# Side-chain changes in a minibinder against a Caenorhabditis TGF-beta family protein

The target was a TGF-beta family profile domain-containing protein from Caenorhabditis, possibly one domain of it.

Target sequence: MSLLTSASIERQKRQVLRTLNLDSRPPRLRQTPQIPYSLRSTTKEHDFNDGVLETMLVEPRSQSWSCVTPEAIVSDCFEYSLKSVNHQIISASFSIGSSSTNFSVIVYEVDDLFGEVRYVDRFEVKEYLENHRFDMSKMFQEWMKTRFQIKMIKIEILNSHSTDVLELHDYLSSPPHFEITVFQPNTVTQNDCDGCCLLPFYTNFTEIGWADWILSPPGFWSNHCAGSCDKFSDDTWNFLRSLKIPNIPEPGCAPNYFGSVDMVVALSSRDIRKTRVHGLRALSCSCA

Starting binder, 64 residues: MSEKDKALLKHYRETYALVVRLVAIAKASGDPDDIAEAKAAGRLLMRIYNIAMKKGLGKYLTNN

Modelled complex:
């Protein structure tokens, strides 16, 4: 546990720094600043009975902003894996960051064999925001019913002041993602881990030396995946072995879905921000 | 054999070569991101293979 938890803590540190676009922690301040009133939460309700509501982030699998199908390469396209989304889904949002104002976003579902597109919806972006959320709960729930857990979405931008082909990178600040609200039961067991299991682990910012600049929270349940993958059978790896492809990786027990942590961070004595850091809370484990 | 069939077989060969490269990278690095990329390419290859088999193209699935 301790060697694996040390590696997990270093990964968590990297995620925090990456989200803030930092190479290393900020210089240590002489005095820890107080959290400004504008950033303080006055309503913090937690449910101790059966679990909590959580936001899971489902990000695109590829950073190329394209999808590869057997028949085509589809531009302005994003692939999402739903295989490990096994939680009770309360709602789903399609989230985009805008770099412009007054444009329309057209969403298409892409056939993963032929690359053909089917219209899904149209959303209007009127103002510059880092995170526009559009309700897609109904469509996402229909997606969860399919036998294929891979979905591809193409995006087209319409601007009333242009008839030219528009570059998606000029309108979106980041790849779009889904934010799904799930009910996360109190789940983790440490006594009967047989195979690849989600185990409790609390990351304490004081213990890792970051409490001077991570002003809130004092820590979080990051959890940890541990256990054996000796009996793991993966259909994809087995298929590749049947083709005699060499160098197939050994299966390992690792997190495959993460939740987020809302933080208040002090980048300097005068630069205190509220930020949401993704990829911190392991929500499920799989052999891979 | 149709143009679509020829394109499917071409994509199979290209994806096969990609999978071989990505699997080797993932084995050497052990990086979860590399493993995930290799597996995604492997899933694509498996889907192309299954489609070709259903179309009776199995004899053309060569591993070059």
């Amino acid at each position: 546990m301790s060697l694996l938890t040390s590696a997990s803590i270093e990964r968590q540190k990297r995620q925090v720094l990456r989200t803030l676009n930092l190479d290393s922690r900020p210089p240590r301040l002489r005095q820890t600043p107080q959290i400004p009133y504008s950033l303080r939460s006055t309503t913090k309700e937690h449910d101790f009975n059966d679990g909590v509501l959580e936001t899971m982030l489902v990000e695109p699998r590829s950073q190329s902003w394209s999808c590869v199908t057997p028949e085509a390469i589809v531009s302005d396209c994003f692939e999402y894996s739903l295989k490990s989304v096994n939680h009770q889904i309360i709602s789903a949002s399609f989230s985009i960051g805008s770099s412009s104002t007054n444009f329309s976003v057209i969403v298409y579902e892409v056939d993963d064999l032929f690359g053909e597109v089917r219209y899904v919806d149209r959303f209007e972006v009127k103002e510059y925001l880092e995170n526009h959320r559009f309700d897609m709960s109904k469509m996402f729930q229909e997606w969860m019913k399919t036998r294929f857990q891979i979905k591809m979405i193409k995006i087209e931008i319409l601007n009333s002041h242009s008839t030219d082909v528009l570059e998606l990178h000029d309108y979106l600040s980041s790849p779009p993602h889904f934010e799904i609200t799930v009910f996360q039961p109190n789940t983790v067991t440490q006594n009967d881990c047989d195979g690849c299991c989600l185990l409790p682990f609390y990351t304490n910012f004081t213990e890792i030396g970051w409490a001077d600049w991570i002003l809130s929270p004092p820590g979080f349940w990051s959890n940890h995946c541990a256990g054996s993958c000796d009996k793991f059978s993966d259909d994809t790896w087995n298929f590749l072995r049947s083709l005699k492809i060499p160098n197939i990786p050994e299966p390992g027990c690792a997190p495959n879905y993460f939740g987020s942590v809302d933080m208040v961070v002090a980048l300097s004595s005068r630069d205190i921000r509220k930020t949401r850091v993704h990829g911190l809370r392991a929500l499920s484990c799989s052999c891979a | 054999m149709s143009e679509k069939d020829k394109a499917l077989l071409k994509h199979y060969r290209e994806t096969y070569a990609l999978v071989v490269r990505l699997v080797a990278i993932a084995k050497a690095s052990g990086d979860p991101d590399d493993i995930a990329e290799a597996k995604a390419a492997g899933r694509l290859l498996m889907r192309i293979y299954n489609i070709a088999m259903k179309k009776g193209l199995g004899k053309y699935l060569t591993n070059n």

The site centred on a target helix bearing Thr236, Trp237, Phe239 and Leu240, and the following loop with Ile245, Asn247 and Ile248. Two binder helices lay against this largely hydrophobic surface. All structures and binding effects described here were computed rather than measured, and may be mistaken. Mutations always refer to the binder.

## K4Y, V23L, P32W and A36E

In helix 1, Lys4 grazed target Glu71, and Val23 rested on target Asn247 and Ile248. In helix 2, Pro32 had no steady partner and Ala36 brushed target Arg61.

The candidate ranked better and became the current lead. Tyr4 lay along target residues 70–73, hydrogen-bonding to the backbone of Thr69 and Ala72. Leu23 added target Trp237, Trp32 reached target Arg11, Ala254 and Pro255, and Glu36 made no lasting contact. The larger side chains probably filled unused surface, though none could be credited alone.

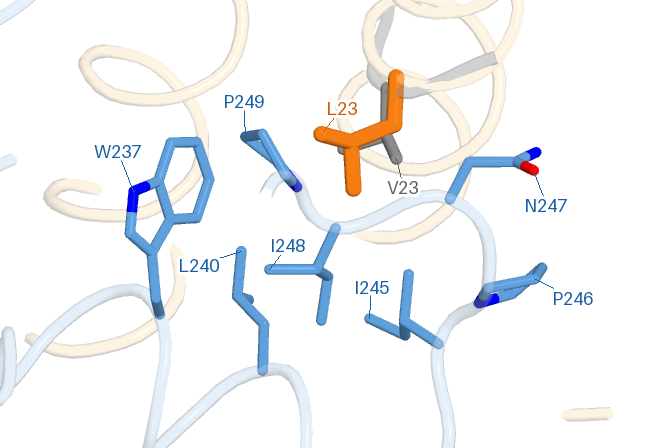
V23L near target Trp237, Asn247 and Ile248, with the old binder overlaid on the new pose (old side chain gray, new orange, target blue). Here and below, any dashes link polar atoms that lie close in one sampled model; the description keeps to bonds found in a majority of the models.

## Y4F and A38E

Tyr4 bonded to the target backbone, while Ala38 in helix 2 skimmed target Trp237. This pair was predicted to diminish binding. Phe4 kept the packing but lost the hydrogen bonds, and Glu38 pressed against Trp237. Either the missing hydroxyl or a carboxylate beside an aromatic ring could have been responsible.

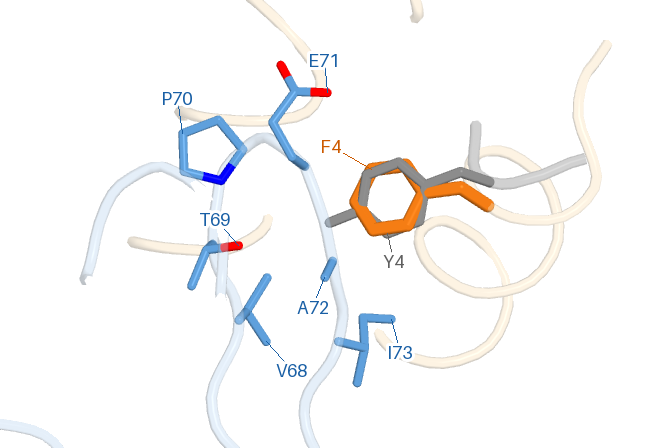
Y4F beside target residues Val68 to Ile73.

## Y16F, K27R, R43K and Y49L

Tyr16 touched target Leu243 and Ile245, Lys27 target Asn247, and Tyr49 target Phe239. Arg43 met target Thr236 and bonded to the backbone of target Arg61.

The candidate came out behind in the prediction. Packing persisted and Arg27 bonded to Asn247, but Lys43 lost the backbone bond and sat near positively charged target Lys83. The contacts singled out no cause.

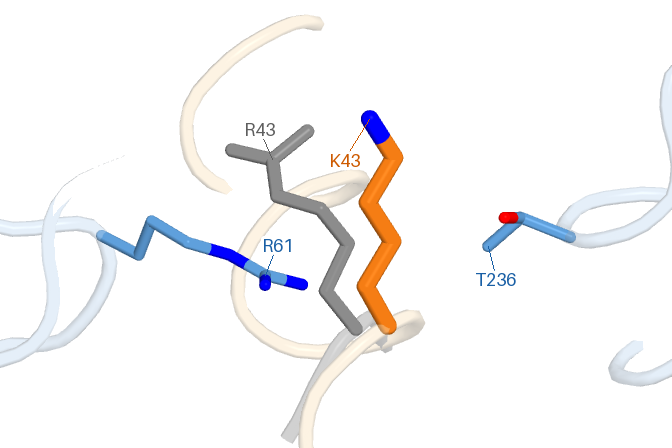
R43K with target Arg61 and Thr236.

## L45Y

Leu45 in helix 2 leaned on target Phe239. Tyrosine left the ranking essentially unchanged and was not retained. It also reached target Leu240 and Leu243, but binder Val19 and Ile35 each lost a contact, perhaps cancelling the gain.

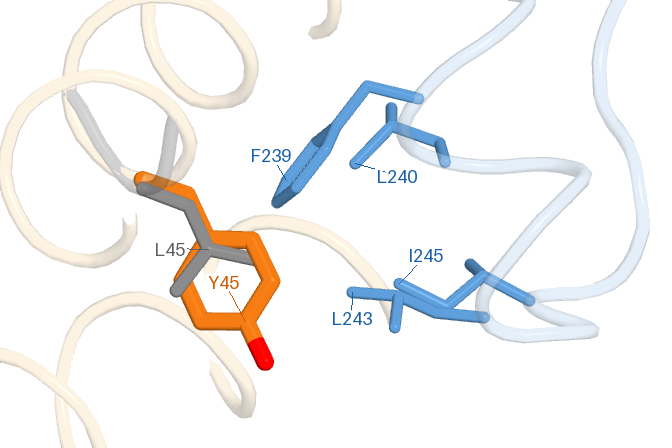
L45Y with target Phe239, Leu240 and Leu243.

## Y4I, D33E, I35T and L45Y

Tyr4 covered target residues 70–73, Asp33 formed a salt bridge with target Arg14, and Ile35 and Leu45 touched target Trp237 and Phe239, respectively.

The combination ranked worse. Ile4 kept only target Glu71, Thr35 scarcely reached Trp237, Glu33 paired with target Arg11, and Tyr45 spread as before. Since L45Y alone had been neutral, the losses at positions 4 and 35 were plausible causes.

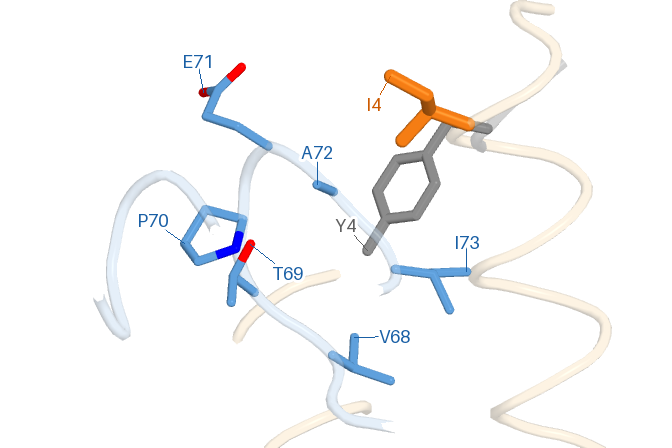
Y4I near target Pro70, Glu71 and Ala72.

## L8V, D31Y, E37M and L45I

Leu8 lightly touched target Val68 and Ile73, and Asp31, in the binder's loop, paired with target Arg14. Glu37 had no steady contact, while Leu45 met target Phe239.

Predicted binding diminished. Val8, Tyr31 and Met37 held no partners, Ile45 made only glancing contact, and the binder shifted, breaking its Tyr4 hydrogen bonds. Losing the salt bridge may have helped dislodge it.

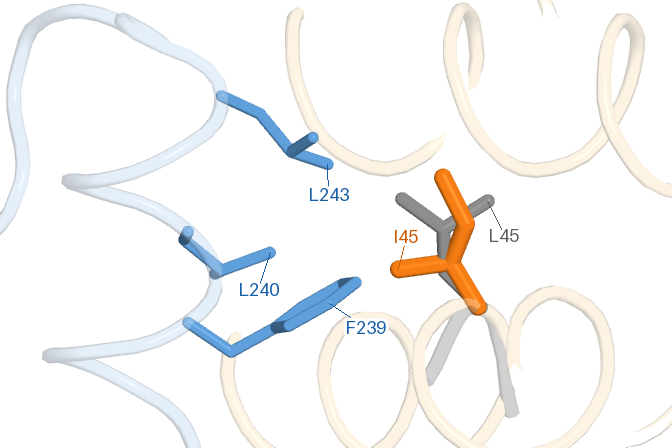
L45I near target Phe239, Leu240 and Leu243, with the old binder overlaid on the new pose.

## H11E and R43L

His11 in helix 1 contacted target Ile73. Arg43 in helix 2 bonded to the backbone of target Arg61, placing two positive charges close together.

This candidate came out ahead in the prediction and replaced the current lead. Leu43 still lay against target Arg61 and Thr236, whereas Glu11 only skimmed the surface. Relief of charge repulsion seemed the likelier benefit, although neither mutation was tested alone.

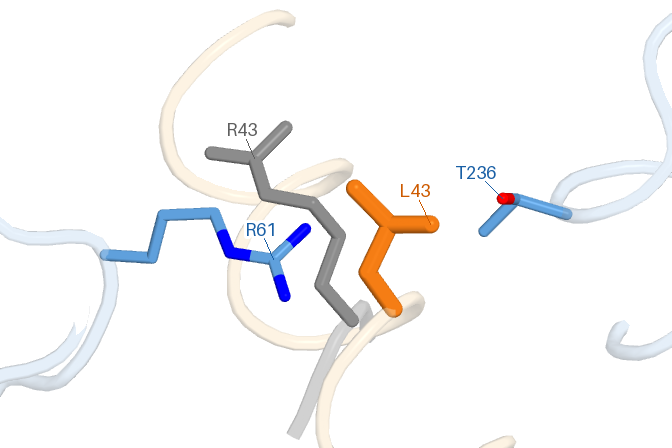
R43L with target Arg61 and Thr236.

## L23Q, K39R, R47M and K55I

Leu23 nestled against target Trp237, Asn247 and Ile248. Lys39 and Arg47 formed salt bridges with target Asp234 and Glu79, respectively, and Arg47 and Lys55 bonded to the target backbone at Val68 and Pro70.

The candidate ranked far worse. It could not be placed reliably on the target, so its contacts were unknown. Making a hydrophobic position polar while removing hydrogen-bond donors may have disturbed too many anchors.

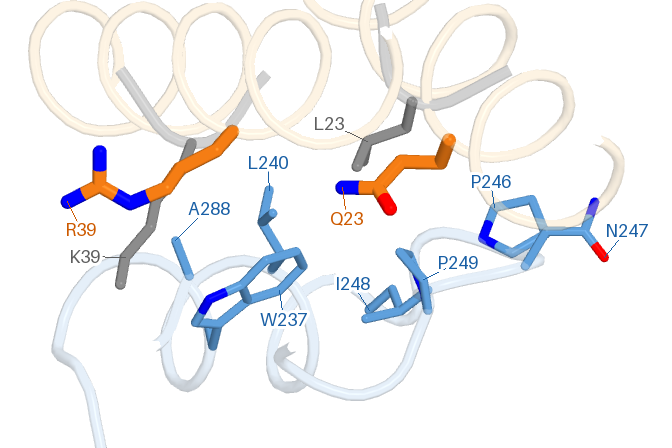
L23Q and K39R with target Trp237, Asn247 and Ile248.

## L44R

Leu44 in helix 2 hardly reached target Ser62 and Glu79. Arginine was predicted to boost binding and was carried forward. It hydrogen-bonded to target Ser64 and Ser66 and took over the Glu79 salt bridge from binder Arg47, which now bonded to the backbone of target Asp112. A long, positive donor apparently suited this polar patch better than a hydrocarbon.

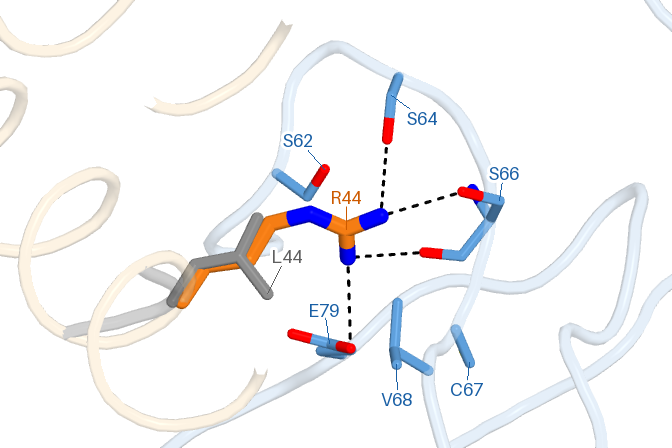
L44R with target Ser64, Ser66 and Glu79.

## K27R

Lys27 in helix 1 rested on target Asn247. The candidate ranked about level with the current lead, which stayed. Arg27 added a hydrogen bond to Asn247, possibly worth little because water competes for such bonds.

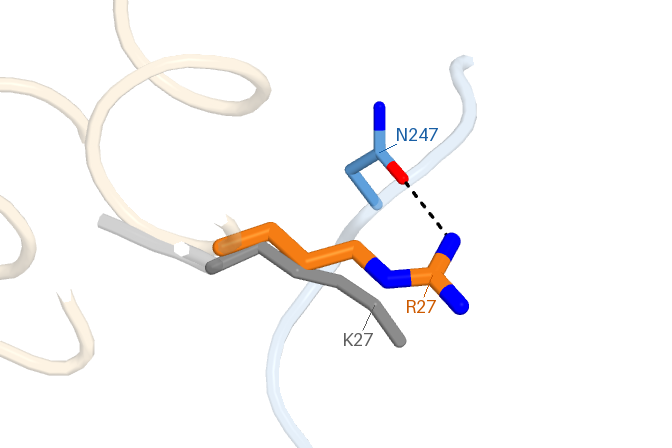
K27R beside target Asn247.

## D33E and R44N

Asp33 now paired with target Arg11, and Arg44 engaged target Ser64, Ser66 and Glu79. In the prediction, the pair came out behind. Glu33 added a salt bridge to target Arg18, but Asn44 lost the arginine's bonds, probably being too short and lacking charge.

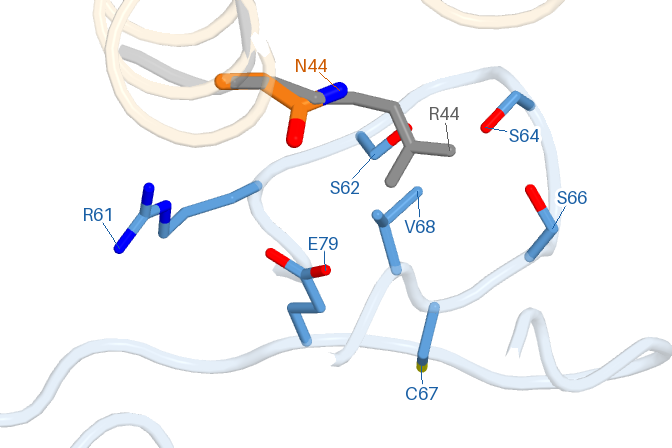
R44N with target Ser64, Ser66 and Glu79.

## Y4K and M46Q

Tyr4 bonded to the target backbone at Thr69 and Pro70, and Met46 in helix 2 touched target Thr236 and Phe239.

The ranking hardly moved, and the current lead was kept. Lys4 merely brushed target Glu71, while Gln46 retained Phe239 and hydrogen-bonded to target Asp235 and Thr236. A gain at one position may have offset a loss at the other.

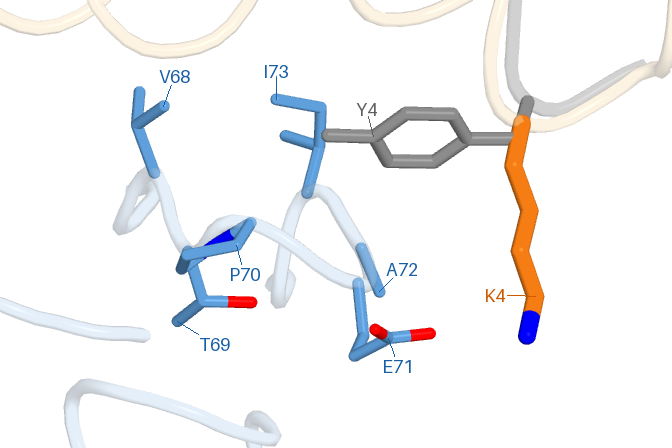
Y4K near target Thr69, Pro70 and Glu71.

## E11R, K39D, A40V and L43I

Glu11 made only faint contacts, Lys39 paired with target Asp234, and Ala40 and Leu43 touched target Arg61.

These mutations were predicted to diminish binding sharply. The binder shifted, bringing Arg11 to target Pro70 and both Val40 and Ile43 to target Ile150, while Tyr4 lost its hydrogen bonds. Asp39 paired with target Lys83 but remained near Asp234, suggesting that repulsion contributed.

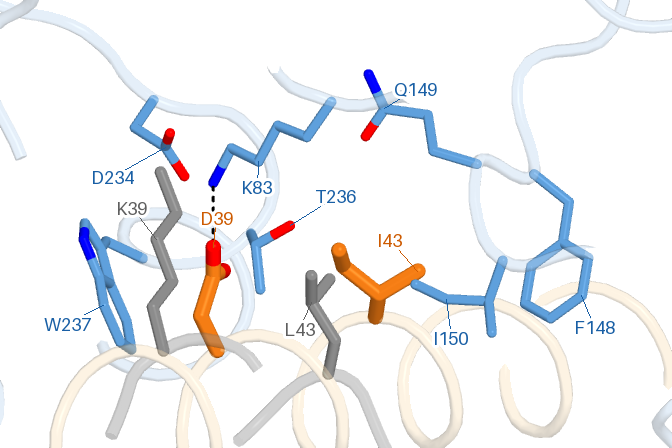
K39D and L43I with target Lys83, Ile150 and Asp234.

## D33G and R44T

Asp33 held its salt bridge to target Arg11, and Arg44 its bonds to target Ser64, Ser66 and Glu79. Replacing both ranked worse. Gly33 lost contact and Thr44 scarcely reached the target. The result echoed the R44N candidate, though either lost salt bridge could have mattered.

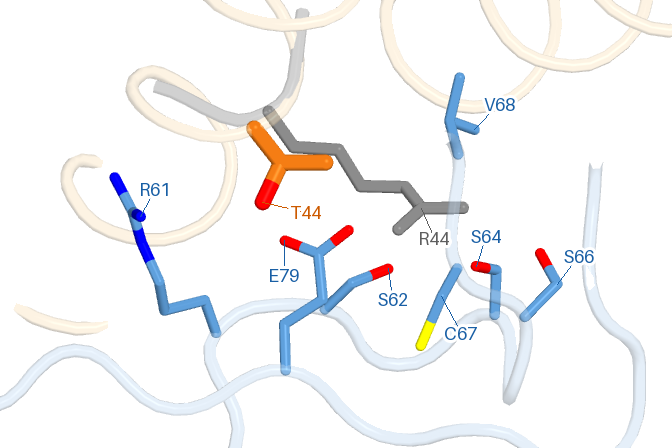
R44T with target Ser64, Ser66 and Glu79.

## E36A and M46Q

Glu36 grazed target Ala288, and Met46 lay against target Thr236 and Phe239. The candidate ranked better and became the current lead. The restored Ala36 had no steady partner, while Gln46 again bonded to target Asp235 and Thr236 and kept Phe239. Those bonds plausibly helped, although removing the glutamate may also have contributed.

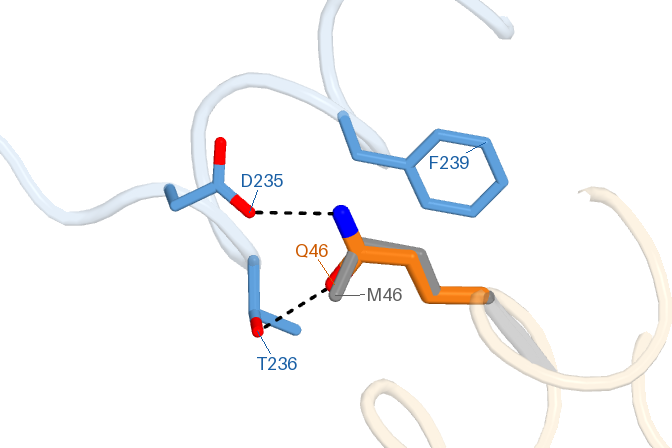
M46Q with target Asp235, Thr236 and Phe239.

## L23F, W32F, A40N and I48K

Leu23 touched target Trp237, Asn247 and Ile248, and Trp32 covered target Arg11, Ala254, Pro255 and Phe258. Ala40 met target Arg61, and Ile48 target Val68.

The prediction put this candidate behind. All four positions kept their partners, and Phe23 added target Leu240 and Pro249. However, binder Val19 lost Leu240, and Arg44 lost a bond to target Ser66. Crowding by Phe23 or a charge against Val68 might have been responsible, but the contacts were inconclusive.

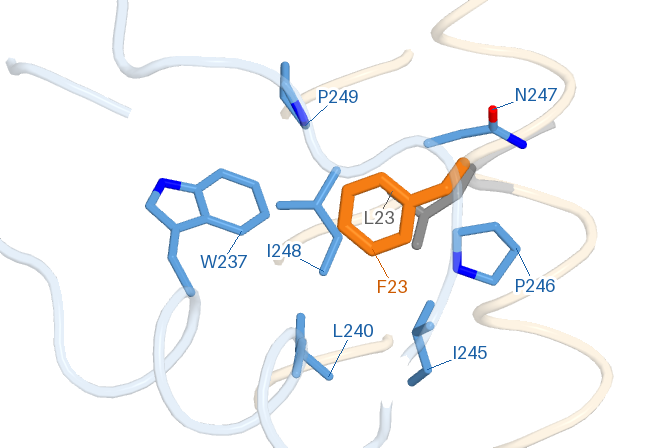
L23F with target Trp237, Leu240 and Pro249.

## The resulting design

The best design was the candidate produced by E36A and M46Q. It carried K4Y, H11E, V23L, P32W, R43L, L44R and M46Q, ranked far better than the start, and had a confidently predicted interface.

Final sequence: MSEYDKALLKEYRETYALVVRLLAIAKASGDWDDIAEAKAAGLRLQRIYNIAMKKGLGKYLTNN

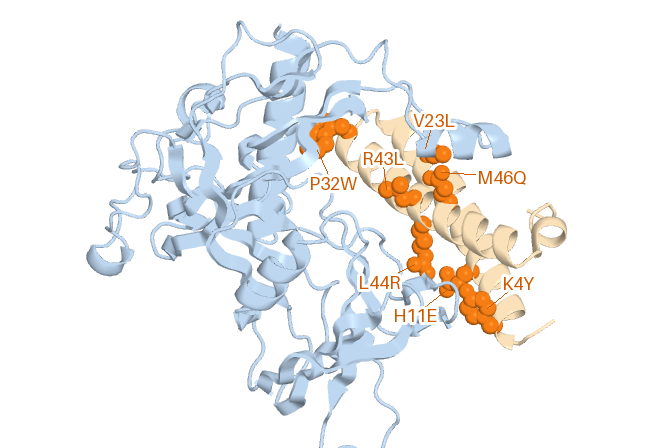
The final complex, with the target pale blue, the binder pale orange and side chains differing from the start as orange spheres.

The predictions favored hydrophobic packing flanked by polar anchors. The clearest preference, isolated by a single mutation, was binder Arg44 facing target Ser66 and Glu79. Grouped mutations suggested a tyrosine at position 4 to cover and hydrogen-bond the target's Pro70 loop, leucine at 23 against target Trp237, and a large aromatic at 32 near target Pro255. They also pointed to an uncharged leucine at 43 beside target Arg61, glutamine at 46 for target Asp235 and Thr236, lysine at 39 opposite target Asp234, and acidic residues at 31 and 33 for target Arg14 and Arg11.

The predictions disfavored candidates that shortened position 44, reversed the charge at 39, or made 23 polar while stripping the donors at 47 and 55. Extra contacts at 27 or 45 alone brought no predicted gain.